Substitutions in an antibody Fv against a KTSC domain-containing protein

The starting design is an antibody Fv whose heavy chain (HC) and light chain (LC) both rest against a KTSC domain-containing protein from a Verrucomicrobiota bacterium.

Target: MPRQKVTSSDIASIGYDEASGTLEIEFHATGLYRYFSVPRTVYDDLLATPSPGKFFRQNIKGKFAWEKVSSP

Starting design: VH: QVQLQQSGPELVRPGASVKISCKASGYTFTSYAMNWVKQRPGQGLEWIGWIAPYDGYTKYNEKFKGKATLTVDKSSSTAFMQLSSLTSEDSAVYFCATSDTHDLEYWGQGTTVTVSS VL: DIVMTQAAFSNPVTLGTSASISCRSSKSVEDDFAINSVYWYLQRPGQSPQLLIYRASNRASGVPDRFSGSGSGTDFALRISRVEAEDVGVYYCGQYYEYPLTFGTGTKLELK

Backbone model:
């Protein structure tokens, strides 16, 4: 899935597949993760925020099923 | 308010299969995974797996692969778990639980499955 | 798999006094964001588990402030001030740091 690079100390890139509702987040430190059944609005808000790492901790972590895809 | 209503108790014979249901209301069913948890009498909690209702993607605890099959019906906001090749070790209370605002915050009332010869 | 270790019983407590329940994980459950993915549940007799504490120290909605969680890394505790009769049951800690998700075997809180 295509990912956009973002400016963040924690997050390198973010992608979303609307057909599956899958959010991909590449973290600088820990690698690539997938989050499942994520509303499009959550993805849009993650892209719009000035602090993607903070948004992730507050709105995504612990709320969606996840899978580690790869290490850095 | 979030509610998870599970199907009633099951009495089944060894070797059979059973399918239990979990009907969700009070939140957007497709936006959160549905988890299933096993509790044997006098024992702790075991995570079985989850299903993402949006596309039906599943993740299983390795211990339950081949035992449990998770499915959903989006039109009825209902999740299902089928247990196959039942043995006495499968006698337990089974819970569905969702991660709406916090990991596994809302739990169904449980479904008792009793496997007896 | 991450093993979550709890004692099977707490010391019996008198109504209105405090109790503390410990949970230890077999490896650190603290991520790079300093979030500890440890969760506490109360299961009262005949009921489903009720979430009390999420991410080690945050009370779930509607949970009285006499419940508090603490700890980091591998050592976690649930504290109950002014224990009430409705607090009787089994307390489980769980970790959501890595798959498979795992729970402790439960700690039964009993009144004197």
């Amino acid at each position: 899935m295509p990912r956009q690079k973002v400016t963040s100390s924690d997050i390198a890139s973010i992608g979303y597949d609307e057909a599956s509702g899958t959010l991909e987040i590449e973290f600088h430190a820990t690698g690539l993760y997938r989050y499942f059944s994520v509303p499009r609005t959550v993805y849009d808000d993650l892209l719009a925020t000035p602090s993607p790492g903070k948004f992730f901790r507050q709105n995504i972590k612990g709320k969606f099923a996840w899978e580690k895809v790869s290490s850095p | 308010q979030v509610q998870l209503q599970q199907s009633g108790p099951e009495l089944v014979r060894p070797g059979a299969s059973v399918k239990i249901s979990c009907k969700a209301s009070g939140y957007t069913f497709t936006s959160y995974a549905m988890n299933w948890v096993k509790q044997r009498p006098g024992q702790g909690l075991e995570w079985i797996g989850w299903i993402a209702p949006y596309d039906g993607y599943t993740k299983y605890n390795e211990k339950f692969k081949g035992k449990a099959t998770l499915t959903v019906d989006k039109s009825s906001s209902t999740a299902f778990m089928q247990l196959s090749s039942l043995t006495s070790e499968d006698s337990a209370v089974y819970f569905c639980a969702t991660s709406d605002t916090h990991d596994l915050e809302y739990w169904g009332q449980g479904t008792t499955v009793t496997v007896s010869s | 798999d991450i093993v979550m270790t709890q004692a099977a019983f707490s010391n019996p407590v008198t109504l209105g006094t405090s109790a503390s329940i410990s949970c230890r994980s077999s490896k650190s459950v603290e991520d790079d964001f300093a979030i500890n993915s440890v969760y506490w549940y109360l299961q009262r007799p005949g009921q489903s588990p009720q979430l009390l504490i999420y991410r080690a120290s945050n009370r779930a909605s509607g949970v009285p402030d006499r419940f508090s969680g603490s700890g980091s890394g591998t050592d976690f505790a649930l504290r109950i001030s002014r224990v009430e009769a409705e607090d009787v049951g089994v307390y489980y800690c769980g970790q959501y740091y890595e798959y498979p998700l795992t729970f402790g075997t439960g700690t039964k809180l009993e009144l004197k």

Numbering is sequential along each chain, not by an antibody scheme. HC loops cover target residues 18–21, 36–39 and 62–67, while LC loops reach the helix bearing Phe56 and Arg57, along with Lys61 and Trp66. All structures and binding changes here are computed predictions, not observations. Each mutant is built on the baseline, the best design so far, and is discarded unless it improves on it.

1. HC Tyr57 packs against target Phe36 and hydrogen-bonds to Glu67. Is Y57H predicted to bind better, worse or the same?

Result: Better, and it becomes the baseline. His57 keeps the Phe36 contact without the Glu67 bond. HC Tyr54 and LC Arg55 gain bonds to target Ser37 and Lys61 respectively, so the smaller ring may let the Fv settle more closely.

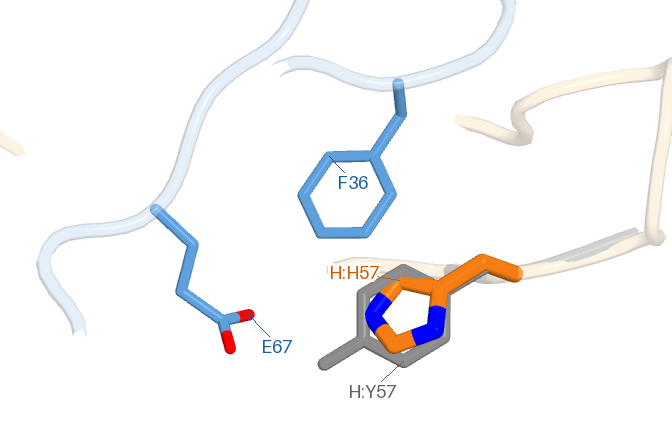
HC Y57H near target Phe36 and Glu67, with the old side chain gray, the new one orange and target residues blue. Throughout, dashed lines are the polar contacts of just the one model drawn; the description keeps to bonds found in a majority of the models.

2. HC Tyr54 lies against target residues 19–21 and hydrogen-bonds to Glu18 and Ser37; HC His102 grazes Gly62. Where is Y54L with H102Y predicted to land relative to the baseline?

Result: Below it. Tyr102 still only grazes Gly62, while Leu54 retains just Ala19 and Ser20. The lost bonds are the likelier cause.

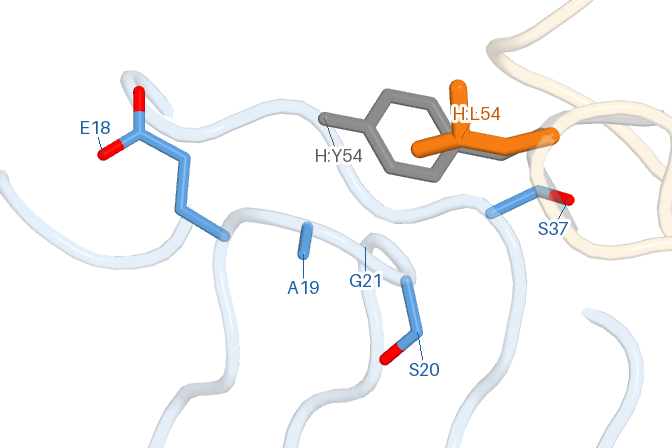
HC Y54L with target residues 18–21 and Ser37.

3. HC Tyr32 rests on target Phe64. Is the predicted effect of Y32E on affinity positive, negative or null?

Result: Strongly negative, with no reliable binding pose. A charged carboxylate is probably a poor partner for that nonpolar ring.

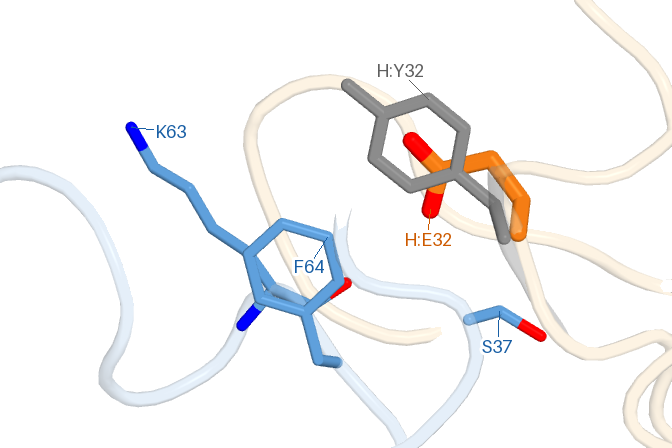
HC Y32E with target Ser37, Lys63 and Phe64.

4. HC Tyr54 bonds through its side chain to the backbone of target Glu18. Is Y54W expected to bind better, worse or the same?

Result: Much worse, and its placement is uncertain. Tryptophan lacks the hydroxyl and may be too broad for this site.

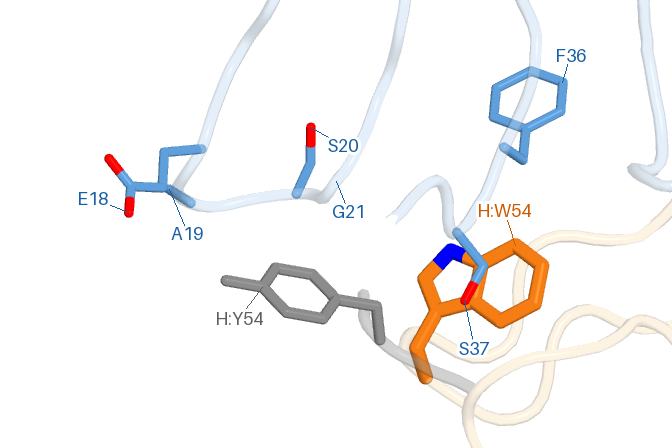
HC Y54W with target residues 18–21, Phe36 and Ser37.

5. HC Asp55 touches target Ser20, LC Asp32 touches target Thr30, and LC Tyr97 brushes Trp66. Where do HC D55A, LC D32L and LC Y97H together land in the prediction?

Result: About on par, so the baseline stands. All three keep those contacts, though HC Tyr32 leaves target Phe64. Neither acidic charge appears essential.

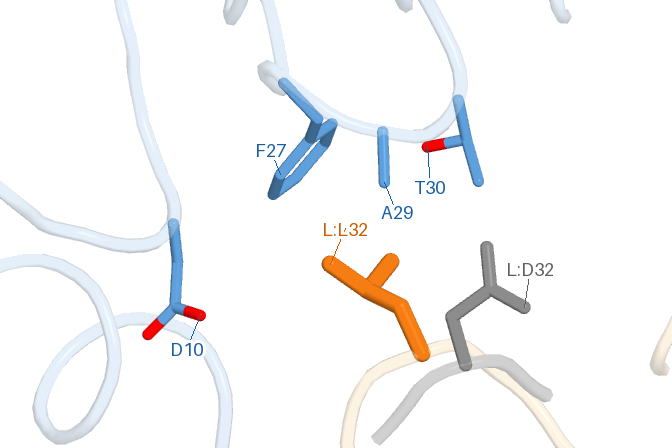
LC D32L with target Asp10, Phe27, Ala29 and Thr30.

6. HC Ala52 lightly touches target Phe36 and Ser37. What is the computed effect of A52T on affinity?

Result: Strongly negative, and no convincing pose emerges. There is probably too little room for a branched side chain.

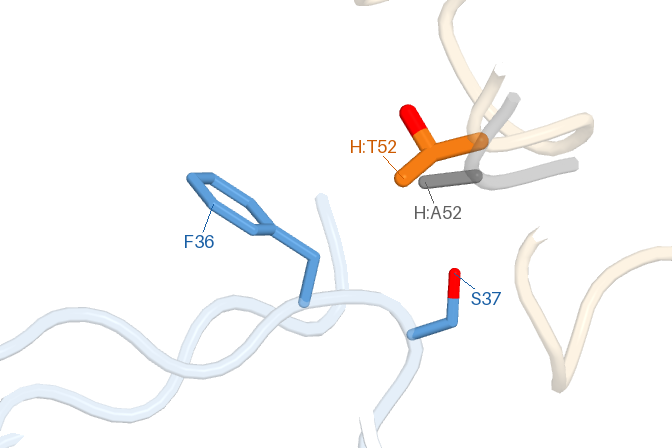
HC A52T with target Phe36 and Ser37.

7. HC Asp55 sits against target Ser20. Is D55Y predicted to bind better, worse or the same?

Result: Far worse, without a dependable pose. Since alanine was tolerated, the ring's bulk is a likelier problem than the missing charge.

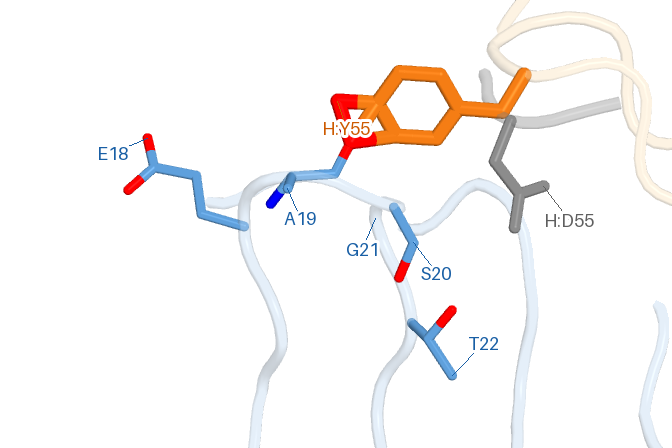
HC D55Y with target residues 18–22.

8. HC Thr30 skims target Ser37, HC Asp55 meets Ser20, and LC Asp32 meets target Thr30. Where are HC T30D, HC D55S and LC D32A together predicted to land?

Result: Far below the baseline. Asp30 makes a backbone bond to Ser37 and Ser55 keeps Ser20, but Ala32 loses steady contact. HC Tyr54 also loses both hydrogen bonds, which may explain the drop, though no single substitution can be blamed.

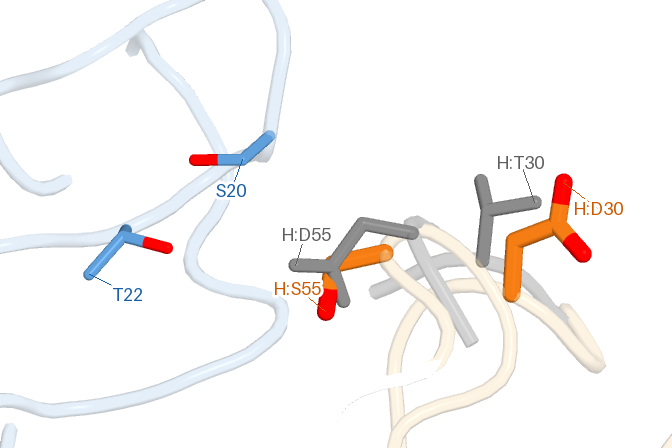
HC D55S and T30D with target Ser20 and Thr22.

9. HC Ala52 lies near target Phe36 and Ser37, HC Tyr54 spans residues 18–21, and HC Asp103 bonds backbone to backbone with Gly62. What is the modelled effect of A52G, Y54G and D103F on affinity?

Result: Negative. Gly52 only skims Ser37, Gly54 makes no lasting contact, and Phe103 shifts onto Lys63 and Phe64. Contacts are reshuffled elsewhere too, but the missing tyrosine probably contributes.

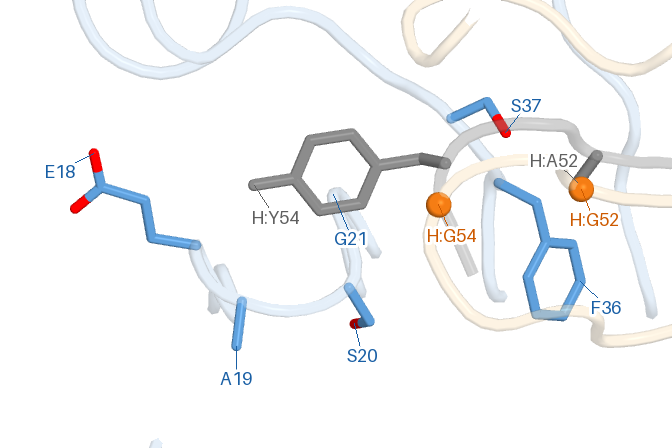
HC Y54G and A52G with target residues 18–21, Phe36 and Ser37.

10. HC Tyr54 bridges target Glu18 and Ser37. Is Y54H predicted to bind better, worse or the same?

Result: Worse. His54 bonds to the backbone of Ala19 and Ser20 instead, and HC Thr30 picks up a bond to Ser37. The shorter side chain apparently cannot reproduce tyrosine's reach.

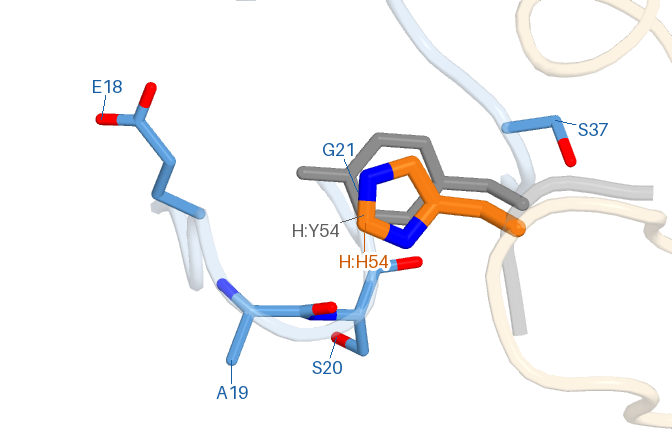
HC Y54H with target residues 18–21 and Ser37.

11. HC Ala33 just reaches target Ala65. Where is A33L expected to land relative to the baseline?

Result: Far below it, with no trustworthy pose. Leucine probably crowds a close approach; light contact need not mean spare room.

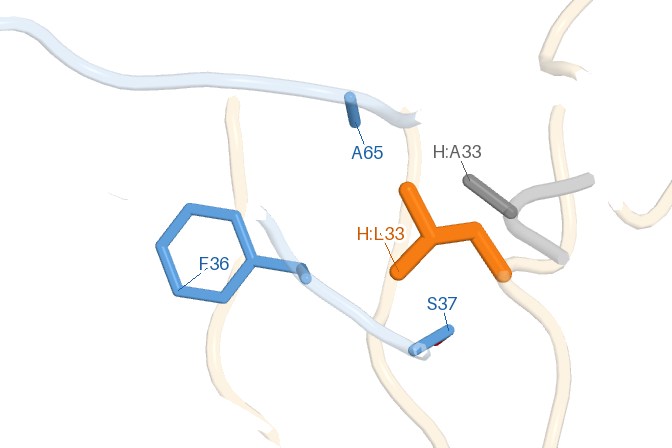
HC A33L with target Phe36, Ser37 and Ala65.

12. HC Asp55 contacts target Ser20, HC Asp103 bonds to Gly62, and LC Tyr96 grazes Trp66. What is the predicted effect of HC D55N, HC D103E and LC Y96G on affinity?

Result: Strongly negative. The mutant has no reliable pose, so contacts cannot identify the cause.

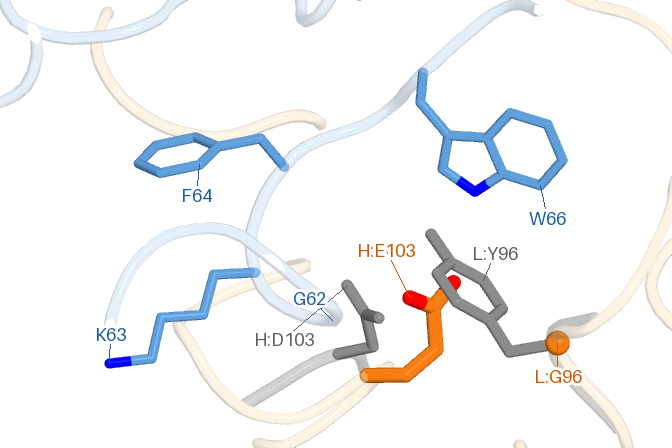
HC D103E and LC Y96G laid onto the baseline's pose, with target Gly62, Lys63, Phe64 and Trp66.

13. LC Phe33 nestles among target Asp10, Phe27, Phe56 and Arg57. Is F33Y computed to bind better, worse or the same?

Result: Worse. Tyr33 keeps Asp10 and Arg57 but loses both phenylalanines. Its hydroxyl probably keeps the ring out of this nonpolar patch.

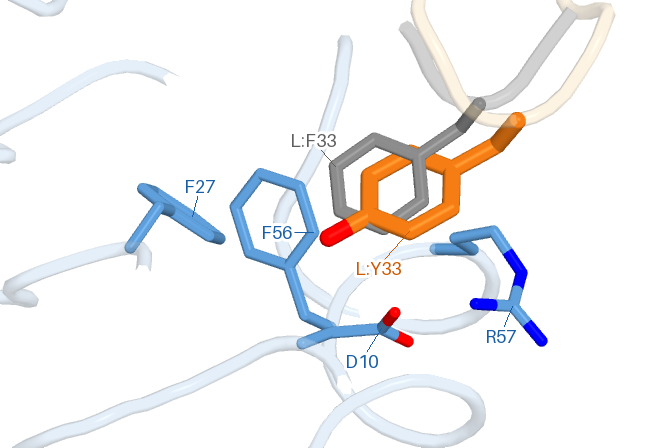
LC F33Y with target Asp10, Phe27, Phe56 and Arg57.

14. HC Asp55 adjoins target Ser20, and LC Asp32 adjoins target Thr30. Where is HC D55I with LC D32N predicted to land?

Result: Below the baseline. Ile55 keeps Ser20, Asn32 only brushes Ala29 and Thr30, and HC Tyr32 leaves Phe64. Looser packing may contribute, although mutant 5 lost that Phe64 contact without a net cost.

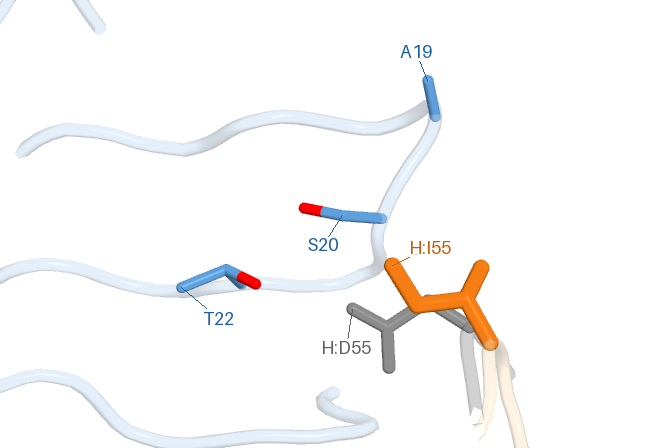
HC D55I with target Ala19, Ser20 and Thr22.

15. HC Thr101 grazes target Lys63, while HC Asp103 packs against and bonds to Gly62. What is the expected effect of T101Q with D103P on affinity?

Result: Positive, giving a new baseline. Gln101 hydrogen-bonds to Lys63, and Pro103 keeps the Gly62 packing without the bond. HC His57 also bonds to Glu67, and LC Tyr96 meets Gly62. Glutamine's reach and proline's rigidity could both help.

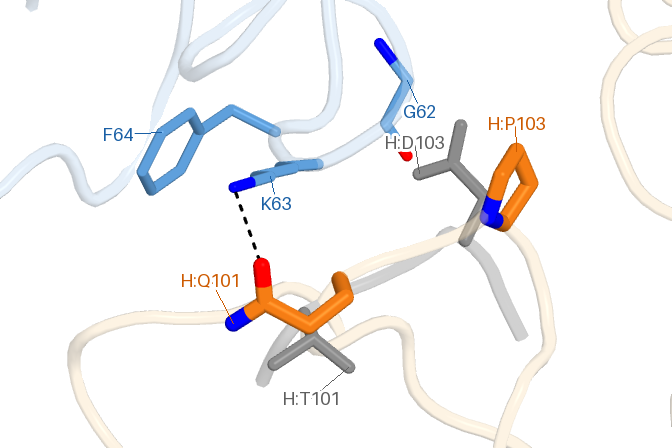
HC D103P and T101Q with target Gly62, Lys63 and Phe64.

16. HC Ser31 touches target Pro39, LC Arg55 bonds to the backbone of target Arg57 and Lys61, and LC Tyr97 skims Trp66. Are HC S31P, LC R55D and LC Y97M together predicted to bind better, worse or the same?

Result: Much worse. Pro31 and Met97 keep their contacts, but Asp55 disengages, and three HC contacts give way as new LC ones form. Aspartate cannot donate arginine's hydrogen bonds, a plausible but unisolated cause.

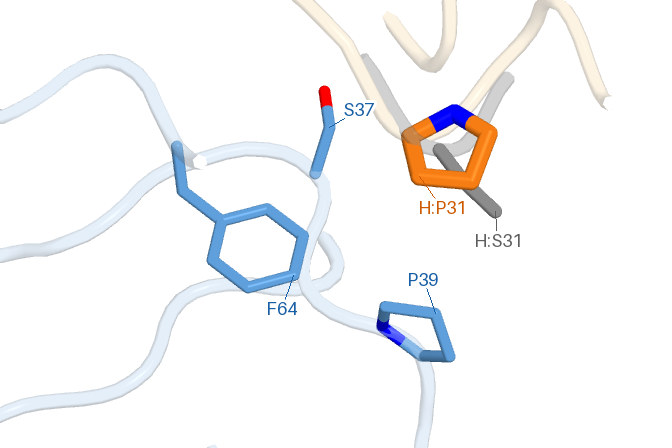
HC S31P with target Ser37, Pro39 and Phe64.

17. HC Thr30 barely reaches target Ser37, HC Ser31 rests on Pro39, and HC Asp55 on Ser20. Where are T30I, S31N and D55A together predicted to land?

Result: Above the baseline, and all three are kept. Asn31 and Ala55 retain their partners, Ile30 makes a backbone bond to Ser37, and HC His57 loses Glu67. That Ser37 bond also appears in poorer mutants, so contacts leave the gain unexplained.

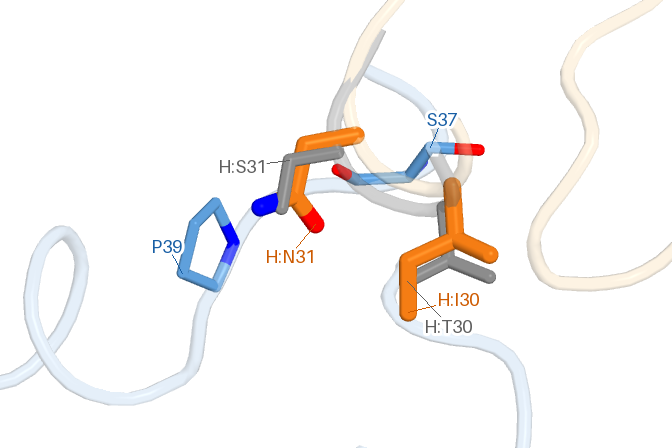
HC S31N and T30I with target Ser37 and Pro39.

18. LC Leu101 has no persistent contact with the target. What is the predicted effect of L101F on affinity?

Result: Positive, and it is kept. Phe101 just reaches target Trp66, HC Asn31 gains a bond to the Ser37 backbone, and LC Tyr96 leaves Gly62. The larger ring may help indirectly by adjusting how the loops sit.

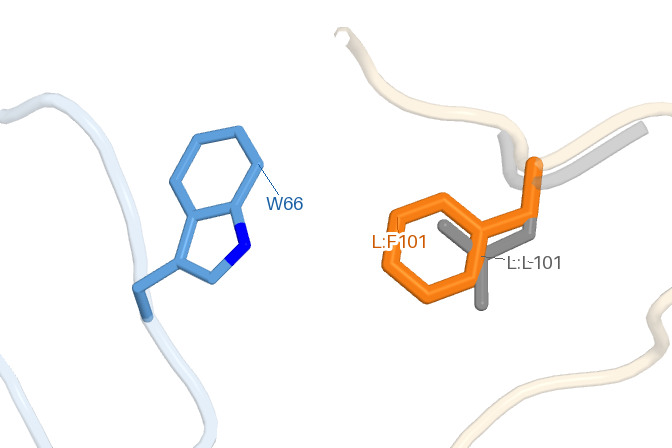
LC L101F with target Trp66.

Mutant 18 is the best design overall, carrying HC T30I, S31N, D55A, Y57H, T101Q and D103P with LC L101F. It is predicted to bind far better than the start, through a confidently modelled interface.

Final design: VH: QVQLQQSGPELVRPGASVKISCKASGYTFINYAMNWVKQRPGQGLEWIGWIAPYAGHTKYNEKFKGKATLTVDKSSSTAFMQLSSLTSEDSAVYFCATSDQHPLEYWGQGTTVTVSS VL: DIVMTQAAFSNPVTLGTSASISCRSSKSVEDDFAINSVYWYLQRPGQSPQLLIYRASNRASGVPDRFSGSGSGTDFALRISRVEAEDVGVYYCGQYYEYPFTFGTGTKLELK

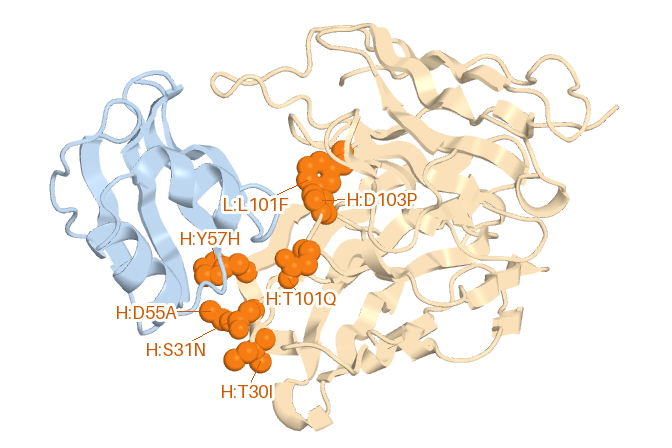
The final complex, with the target pale blue, the binder pale orange and side chains that differ from the start as orange spheres.

For this target, the predictions favor well-fitted aromatic rings: tyrosine at HC 54 between target Glu18 and Ser37, tyrosine at HC 32 on Phe64, phenylalanine at LC 33 against Phe27 and Phe56, and histidine at HC 57 on Phe36. Phenylalanine also helps at LC 101. HC Trp50 on Phe36 and Ala65, LC Tyr99 on Trp66, and the LC Asp31 salt bridge to Lys61 persist but were never varied.

Around target residues 57–63, the predictions favor keeping LC Arg55 as a hydrogen-bond donor and pairing HC Gln101 with Pro103. HC Ile30, Asn31 and Ala55 likewise help as a group. They argue against enlarging HC Ala33 or Ala52, putting a bulky ring at HC 55, placing an acid at HC 32, or adding a hydroxyl to LC Phe33.